# Edits to a minibinder against a plasmid stabilization protein

The target was a plasmid stabilization protein from unclassified Betaproteobacteria.

Target sequence: MQIVYRRAAEGEFYEAAVRYEDRSLGLGRRFIAEVDASLQRALEHPAIYAELYRGIRGVSVRGFPYTVYFRAERDRLVVMAVFHDKRDPKVWQGRA

Starting binder, 88 residues: QSAKSLSKSERKIRRRIRRKALRLIKREFGGGDEDEDEEYSPPPPDELASILSEVFPYFREKLANEEEEEEEDDDDDDDDDEEEEEEQ

The predicted pose of the binder on its target:
Amino acid sequence: MQIVYRRAAEGEFYEAAVRYEDRSLGLGRRFIAEVDASLQRALEHPAIYAELYRGIRGVSVRGFPYTVYFRAERDRLVVMAVFHDKRDPKVWQGRA
Amino acid sequence: QSAKSLSKSERKIRRRIRRKALRLIKREFGGGDEDEDEEYSPPPPDELASILSEVFPYFREKLANEEEEEEEDDDDDDDDDEEEEEEQ
């Protein structure tokens, strides 16, 4: 099973990583690593993450106030959004 | 520490650095010209992290040593919202 990103989610991921690295050198690298770790856990057992909206599930990024929203497909995990926890969920729900 | 401890001009420079870094990353790894429905394989995490670690010191040194070279149209339009302000 492989991981792919929708364009909006890819942009959100890069924007967050850049913002954290600007805040403190090395912090963006840590964010990238924790997002990857979160997605690897979801790859192993995608069904344990409850469906939140129309097939979209979420996994929290450890140590950061971010959640990665994804859809599990037969051969892949599609990242739909990379959102700060305080952001309006209607925005990623519109991508379903 | 916190970006809020920086002066107004320092915050503007930091926003420009972030914008330049983001554009470089999107050029290296993003599609750049595809529509929003396309799906992309992410870069290897170590590769993305390495690029990020290299470009920030470079842009900080370049912008700190020299004036704002009007490479961009506006230097503070897109980042004037200060999203960090709403957090803490």

All structures and binding effects below were computed and should not be taken as experimental measurements.

## F to D at position 29

The predicted effect of F to D at position 29 was strongly negative relative to the starting design, which served as the current lead. Binder F29, in the first helix, had only grazed target E10 and Y14, and the mutant could not be placed reliably. So little contact hardly explains the loss, although aspartate may have been repelled by E10, or the ring may have supported the binder's own fold.

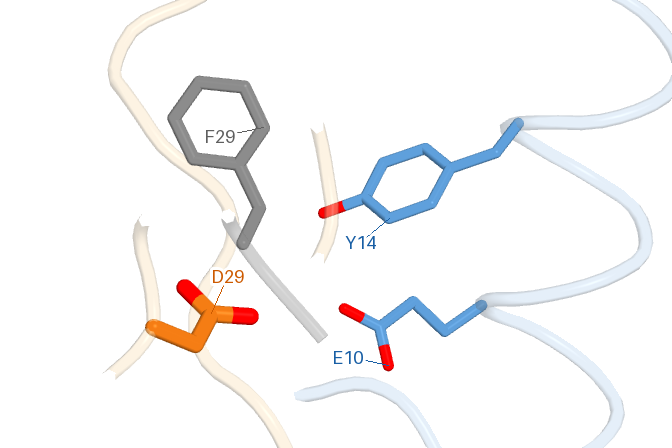
F to D at binder position 29 near target E10 and Y14, with the old side chain gray, the new one orange and target residues blue. Each close-up shows one of several predicted models, with close polar atoms joined by dashes; only those that persist from model to model count as bonds in the text.

## R to F at position 18 and P to A at position 45

With R to F at position 18 and P to A at position 45, the complex was predicted to be far weaker than with the current lead. Binder R18, in the first helix, had rested on target V18 and formed a salt bridge with D22, while binder P45, in the second helix, had touched target D36. No dependable pose emerged. Phenylalanine cannot form that bridge, but either edit could have been responsible.

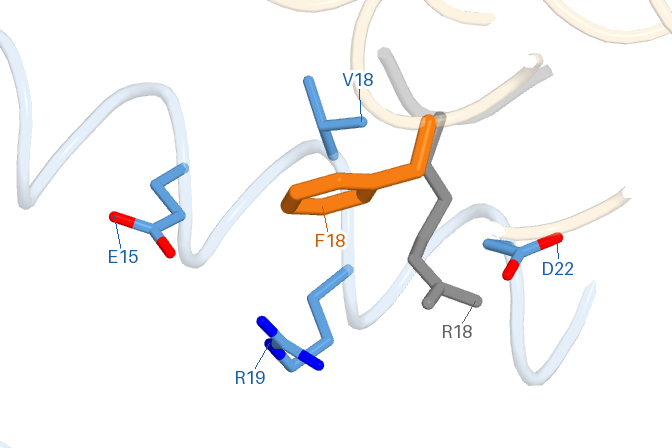
R to F at binder position 18, with target E15, V18, R19 and D22.

## E to W at position 39

Against the target, the mutant with E to W at position 39 performed on a par with the current lead in the model. In the binder's central loop, E39 had contacted target V4 and paired with R76. Tryptophan lay across target V4, R6, R76 and V78, while binder E34 lost a backbone hydrogen bond to target R7. Broader packing apparently offset the polar losses, and the lead was unchanged.

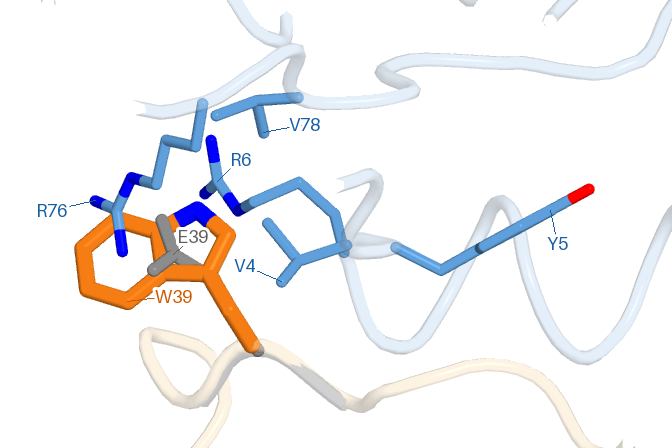
E to W at binder position 39, with target V4, Y5, R6, R76 and V78.

## E to A at position 36 and L to V at position 52

The prediction was that E to A at position 36 with L to V at position 52 left binding about the same. Binder loop position 36 was peripheral with either residue. In the second helix, L52 had reached target A17, V18, E21 and G28, whereas the shorter valine met E21 and I32. Binder S53 also lost its hydrogen bond to target R29. The rearrangement was tolerated but not retained.

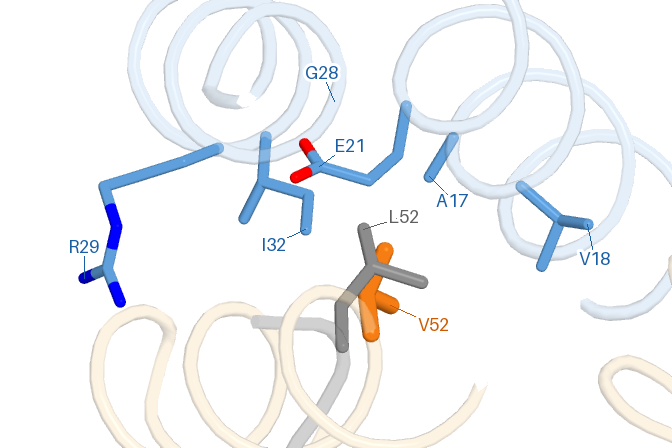
L to V at binder position 52, with target A17, V18, E21, G28, R29 and I32.

## L to F at position 48 and A to D at position 49

Together, L to F at position 48 and A to D at position 49 had a large negative effect on predicted binding. In the binder's second helix, L48 had sat against target F13, Y14 and I32, and A49 against target R29. The mutant's placement was uncertain. A rigid ring may have crowded the hydrophobic patch, or aspartate may have been too large or polar for its site.

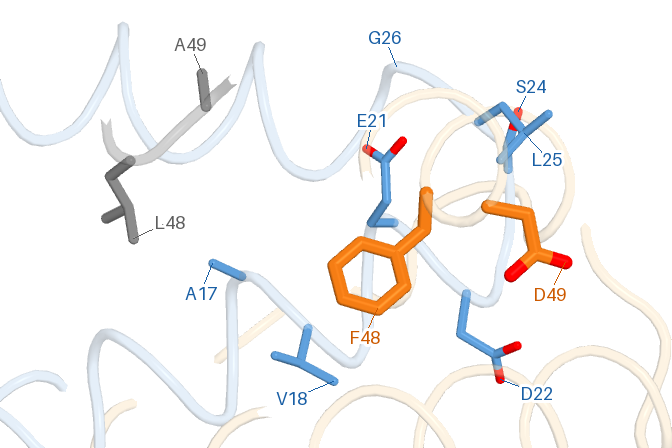
L to F at position 48 and A to D at position 49, laid onto the earlier design's pose near target A17, V18, E21 and L25.

## Y to F at position 40 and L to V at position 52

The mutant with Y to F at position 40 and L to V at position 52 was predicted to bind about as tightly as the current lead, and was not kept. Binder loop residue Y40 had hydrogen bonded to target R7. Phenylalanine gave this up but preserved the packing on R7 and E10 and the main-chain hydrogen bond with target Y5. Binder V52 again met target E21 and I32. The tyrosine hydroxyl therefore appeared dispensable.

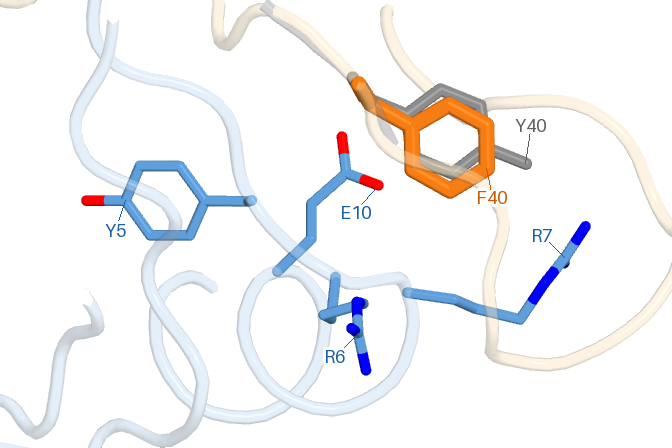
Y to F at binder position 40, with target Y5, R6, R7 and E10.

## F to W at position 29 and P to E at position 42

Combining F to W at position 29 with P to E at position 42 gave a form that performed far worse in the model than the current lead, with no credible pose. Binder F29 had made little contact, but loop residue P42 had nestled against target I3 and Y5. Glutamate would bring charge to that nonpolar contact and loosen the loop, though the bulk of tryptophan could also have mattered.

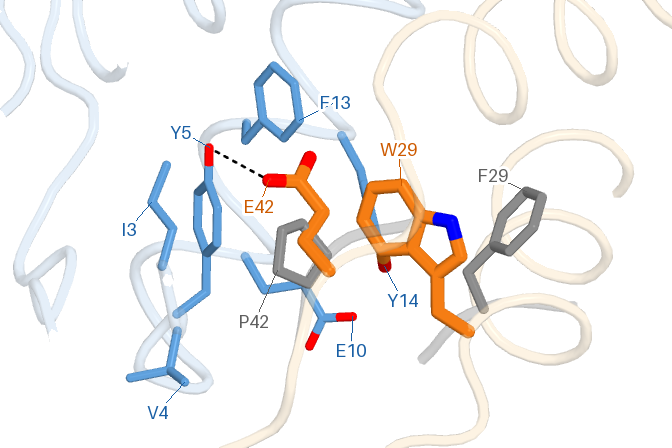
P to E at position 42 and F to W at position 29, with target I3, Y5, E10, F13 and Y14.

## Y to E at position 40

The model indicated that Y to E at position 40 weakened binding. Binder Y40 had engaged target Y5, R7 and E10, whereas the mutant could not be positioned with confidence. Glutamate might have paired with R7, but it replaced a neutral ring with a negative charge beside E10, a plausible source of repulsion.

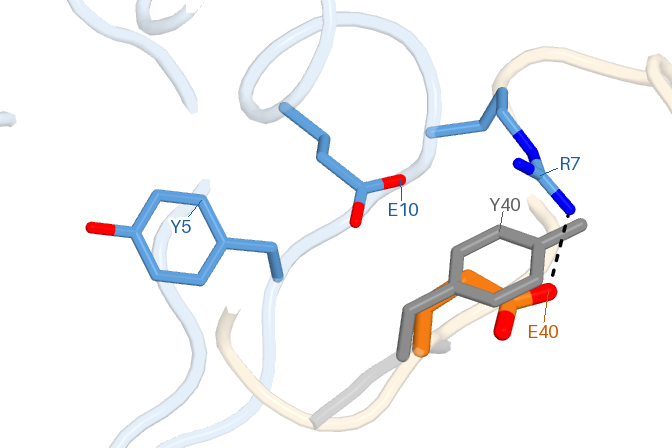
Y to E at binder position 40, with target Y5, R7 and E10.

## F to R at position 56

The computed effect of F to R at position 56 on binding was strongly negative. Binder F56, in the second helix, had covered target V18, E21 and D22, and the mutant had no trustworthy pose. Although the acidic neighbours might seem to invite arginine, the site apparently depended on hydrophobic packing by the ring.

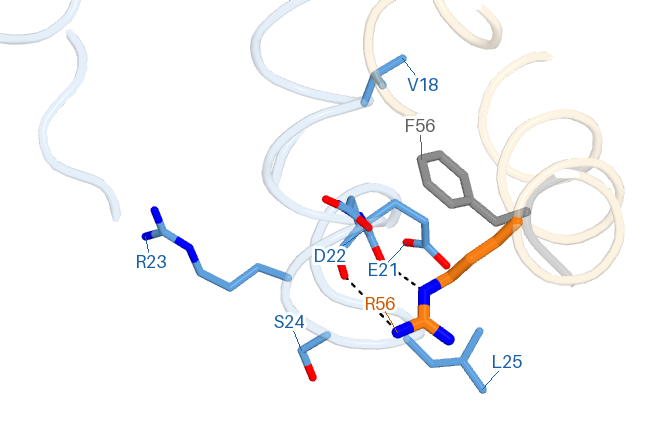
F to R at binder position 56, with target V18, E21, D22 and L25.

## P to L at position 42 and L to A at position 48

With P to L at position 42 and L to A at position 48, predicted binding was far weaker than for the current lead, and the pose was unresolved. Binder P42 had contacted target I3 and Y5, and binder L48 target F13, Y14 and I32. Both replacements were nonpolar, which suggests that shape mattered: leucine lacks proline's rigidity, and alanine would leave a gap.

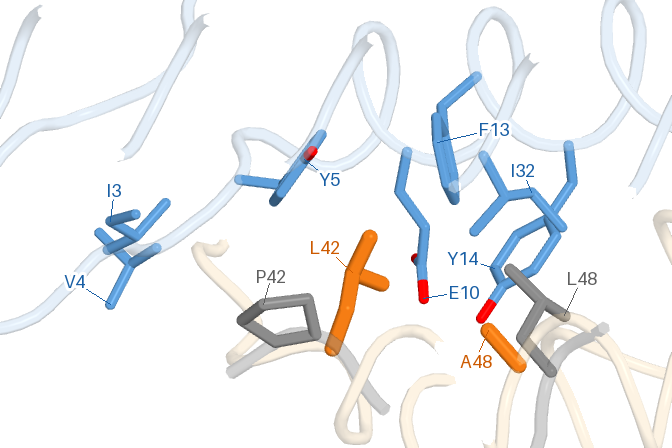
P to L at position 42 and L to A at position 48, with target I3, Y5, F13, Y14 and I32.

## R to I at position 14 and R to D at position 60

The form carrying R to I at position 14 and R to D at position 60 fared far worse than the current lead in the prediction. These arginines, one on each binder helix, had both formed salt bridges with target D22, and R60 had also bonded to its backbone. No reliable complex was obtained. Removing both charges and introducing an acid probably undid this anchor.

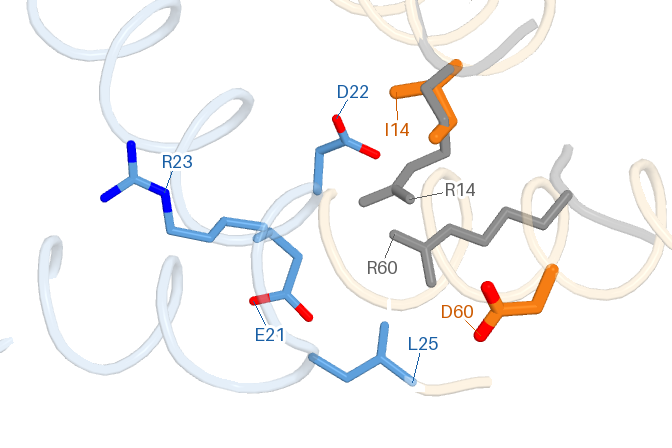
R to D at position 60 and R to I at position 14, laid onto the earlier design's pose near target E21, D22, R23 and L25.

## L to R at position 24 and A to G at position 49

The prediction was that L to R at position 24 with A to G at position 49 strengthened binding, and this mutant became the current lead. Position 24, in the binder's first helix, made no lasting target contact with either residue. Binder A49 had pressed on target R29, whereas glycine only brushed R29 and I32. Binder S50 gained a hydrogen bond to target R29, and binder E34 lost its backbone bond to target R7. Glycine may have made room for R29, but neither edit was tested alone.

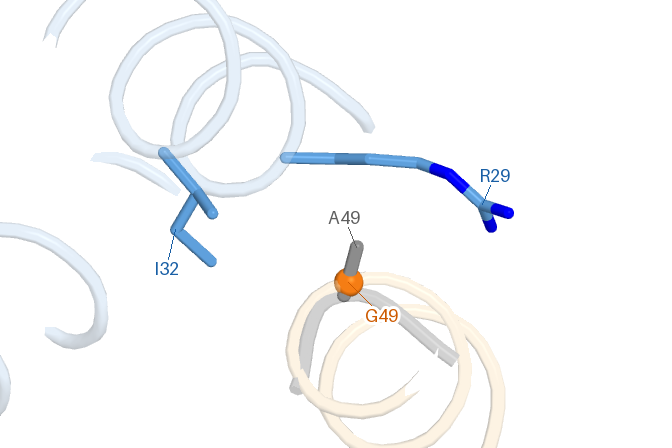
A to G at binder position 49, with target R29 and I32.

## Y to V at position 40

The effect of Y to V at position 40 on predicted binding was positive, and the edit was carried forward. In the current lead, binder Y40 had no longer engaged target R7. Valine kept the remaining interactions, the main-chain bond with target Y5 and the packing on E10, so the contacts did not explain the gain. Valine is uncharged and favors an extended backbone, which may have suited pairing with the target's strand.

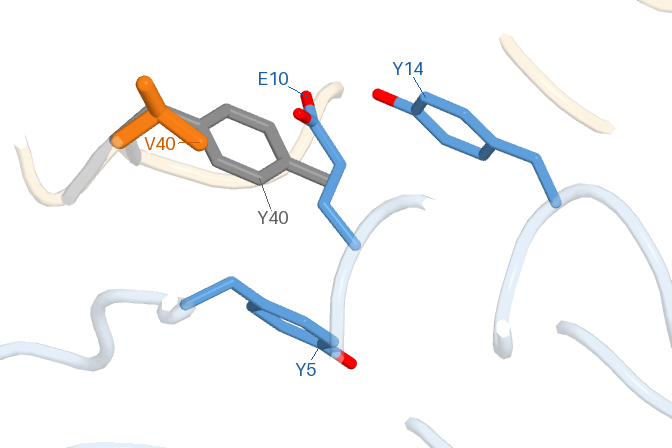
Y to V at binder position 40, with target Y5, E10 and Y14.

## L to W at position 22 and E to Y at position 34

The mutant with L to W at position 22 and E to Y at position 34 was predicted to bind much less tightly than the current lead. Binder L22, in the first helix, had contacted target Y14, E15 and V18, and tryptophan no longer reached V18. In the binder's loop, tyrosine lost the faint contact of E34 with target R7. These modest changes did not fully explain the drop, though tryptophan may have fitted poorly against the target helix.

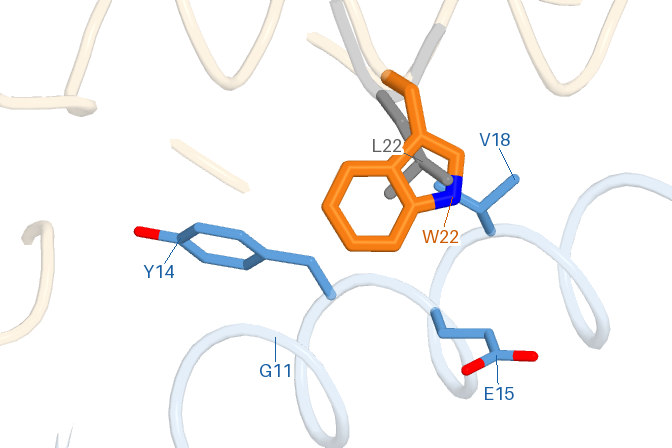
L to W at binder position 22, with target G11, Y14, E15 and V18.

## A to S at position 21

Against the target, the form with A to S at position 21 was predicted to match the current lead, and it was not adopted. Both small side chains rested on target V18 from the binder's first helix. Elsewhere, binder G30 and E38 gained backbone hydrogen bonds with target R7, and binder V40 gained packing on target Y5. Binder E39 and L52 lost contact with target V4 and I32, respectively. These shifts seemed to cancel.

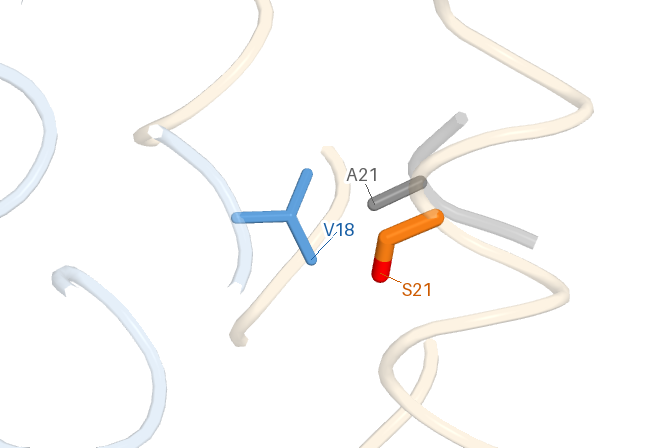
A to S at binder position 21, with target V18.

## R to M at position 18 and V to R at position 40

The model suggested that R to M at position 18 with V to R at position 40 weakened binding. Methionine preserved the packing of binder R18 on target V18, R19 and D22 and removed a like charge near R19, but gave up the salt bridge with D22. Binder R40 kept the main-chain bond with target Y5 and formed a salt bridge with E10. Either the lost bridge outweighed the new one or arginine suited the loop less well than valine.

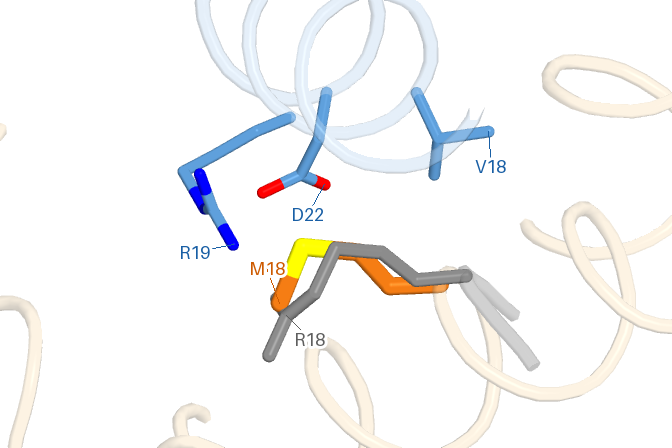
R to M at binder position 18, with target V18, R19 and D22.

## L to V at position 22 and P to L at position 42

The computed effect of L to V at position 22 with P to L at position 42 was strongly negative. Binder V22 kept the contacts with target Y14, E15 and V18. Binder L42 left target I3 and spread over Y5, E10, F13 and Y14. Binder P43 lost target Y14, which binder K26 now touched, and binder L52 lost target I32. Binder E39 reached target V78 but approached the like-charged E73. The loop seemed to have been displaced, although the proline edit was not isolated.

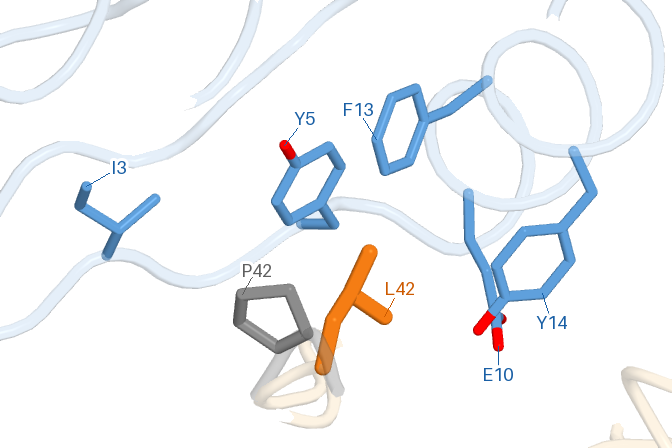
P to L at binder position 42, with target I3, Y5, E10, F13 and Y14.

## A to L at position 3 and I to V at position 17

With A to L at position 3 and I to V at position 17, the complex was predicted to be tighter than with the current lead, and both edits were kept. Position 3, near the binder's N terminus, and position 17, in its first helix, had no persistent target contact before or after. The contacts therefore offered no explanation, and any effect was presumably indirect.

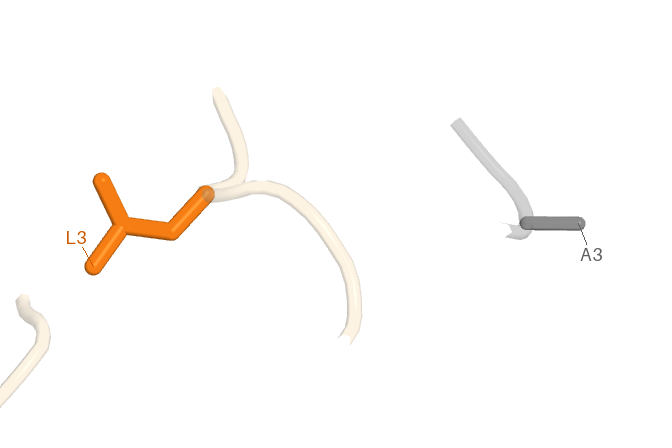
A to L at binder position 3, with the old binder laid onto the new pose and no target residue near enough to draw.

## The final design

The best design overall carried A to L at position 3, I to V at position 17, L to R at position 24, Y to V at position 40 and A to G at position 49. It was predicted to bind far better than the starting design, with a confidently modelled interface.

Final sequence: QSLKSLSKSERKIRRRVRRKALRRIKREFGGGDEDEDEEVSPPPPDELGSILSEVFPYFREKLANEEEEEEEDDDDDDDDDEEEEEEQ

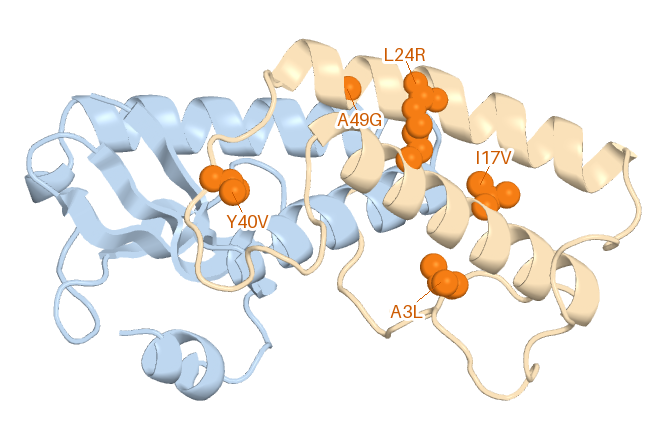
The whole final complex, with the target pale blue, the binder pale orange and side chains that differ from the start as orange spheres.

## What the predictions favor against this target

The predictions favored positive charge around target D22, supplied by binder R14, R18 and R60, next to hydrophobic cover for the target's helical face. Binder F56 and L52 lay over the region of target V18 and E21, binder L48 met target F13, Y14 and I32, and binder L22 and I25 rested on target Y14. Small residues suited binder positions 21 and 49, and binder S50 and S53 hydrogen bonded to target R29.

Along the target's first strand, the predictions favored a loop paired through its backbone with target Y5, with an uncharged residue, preferably valine, at binder position 40 and proline at 42. Binder E38 and E39 complemented target R7, R6 and R76. Tryptophan at binder position 39 and valine at 52 were tolerated without benefit.

The clearest things to avoid were arginine at binder position 56 and aspartate at 29, followed by glutamate at 40, each predicted to weaken binding on its own. Removing the arginines around target D22, replacing binder P42, or resizing binder L22 or L48 was also disfavored, although that evidence came only from paired edits.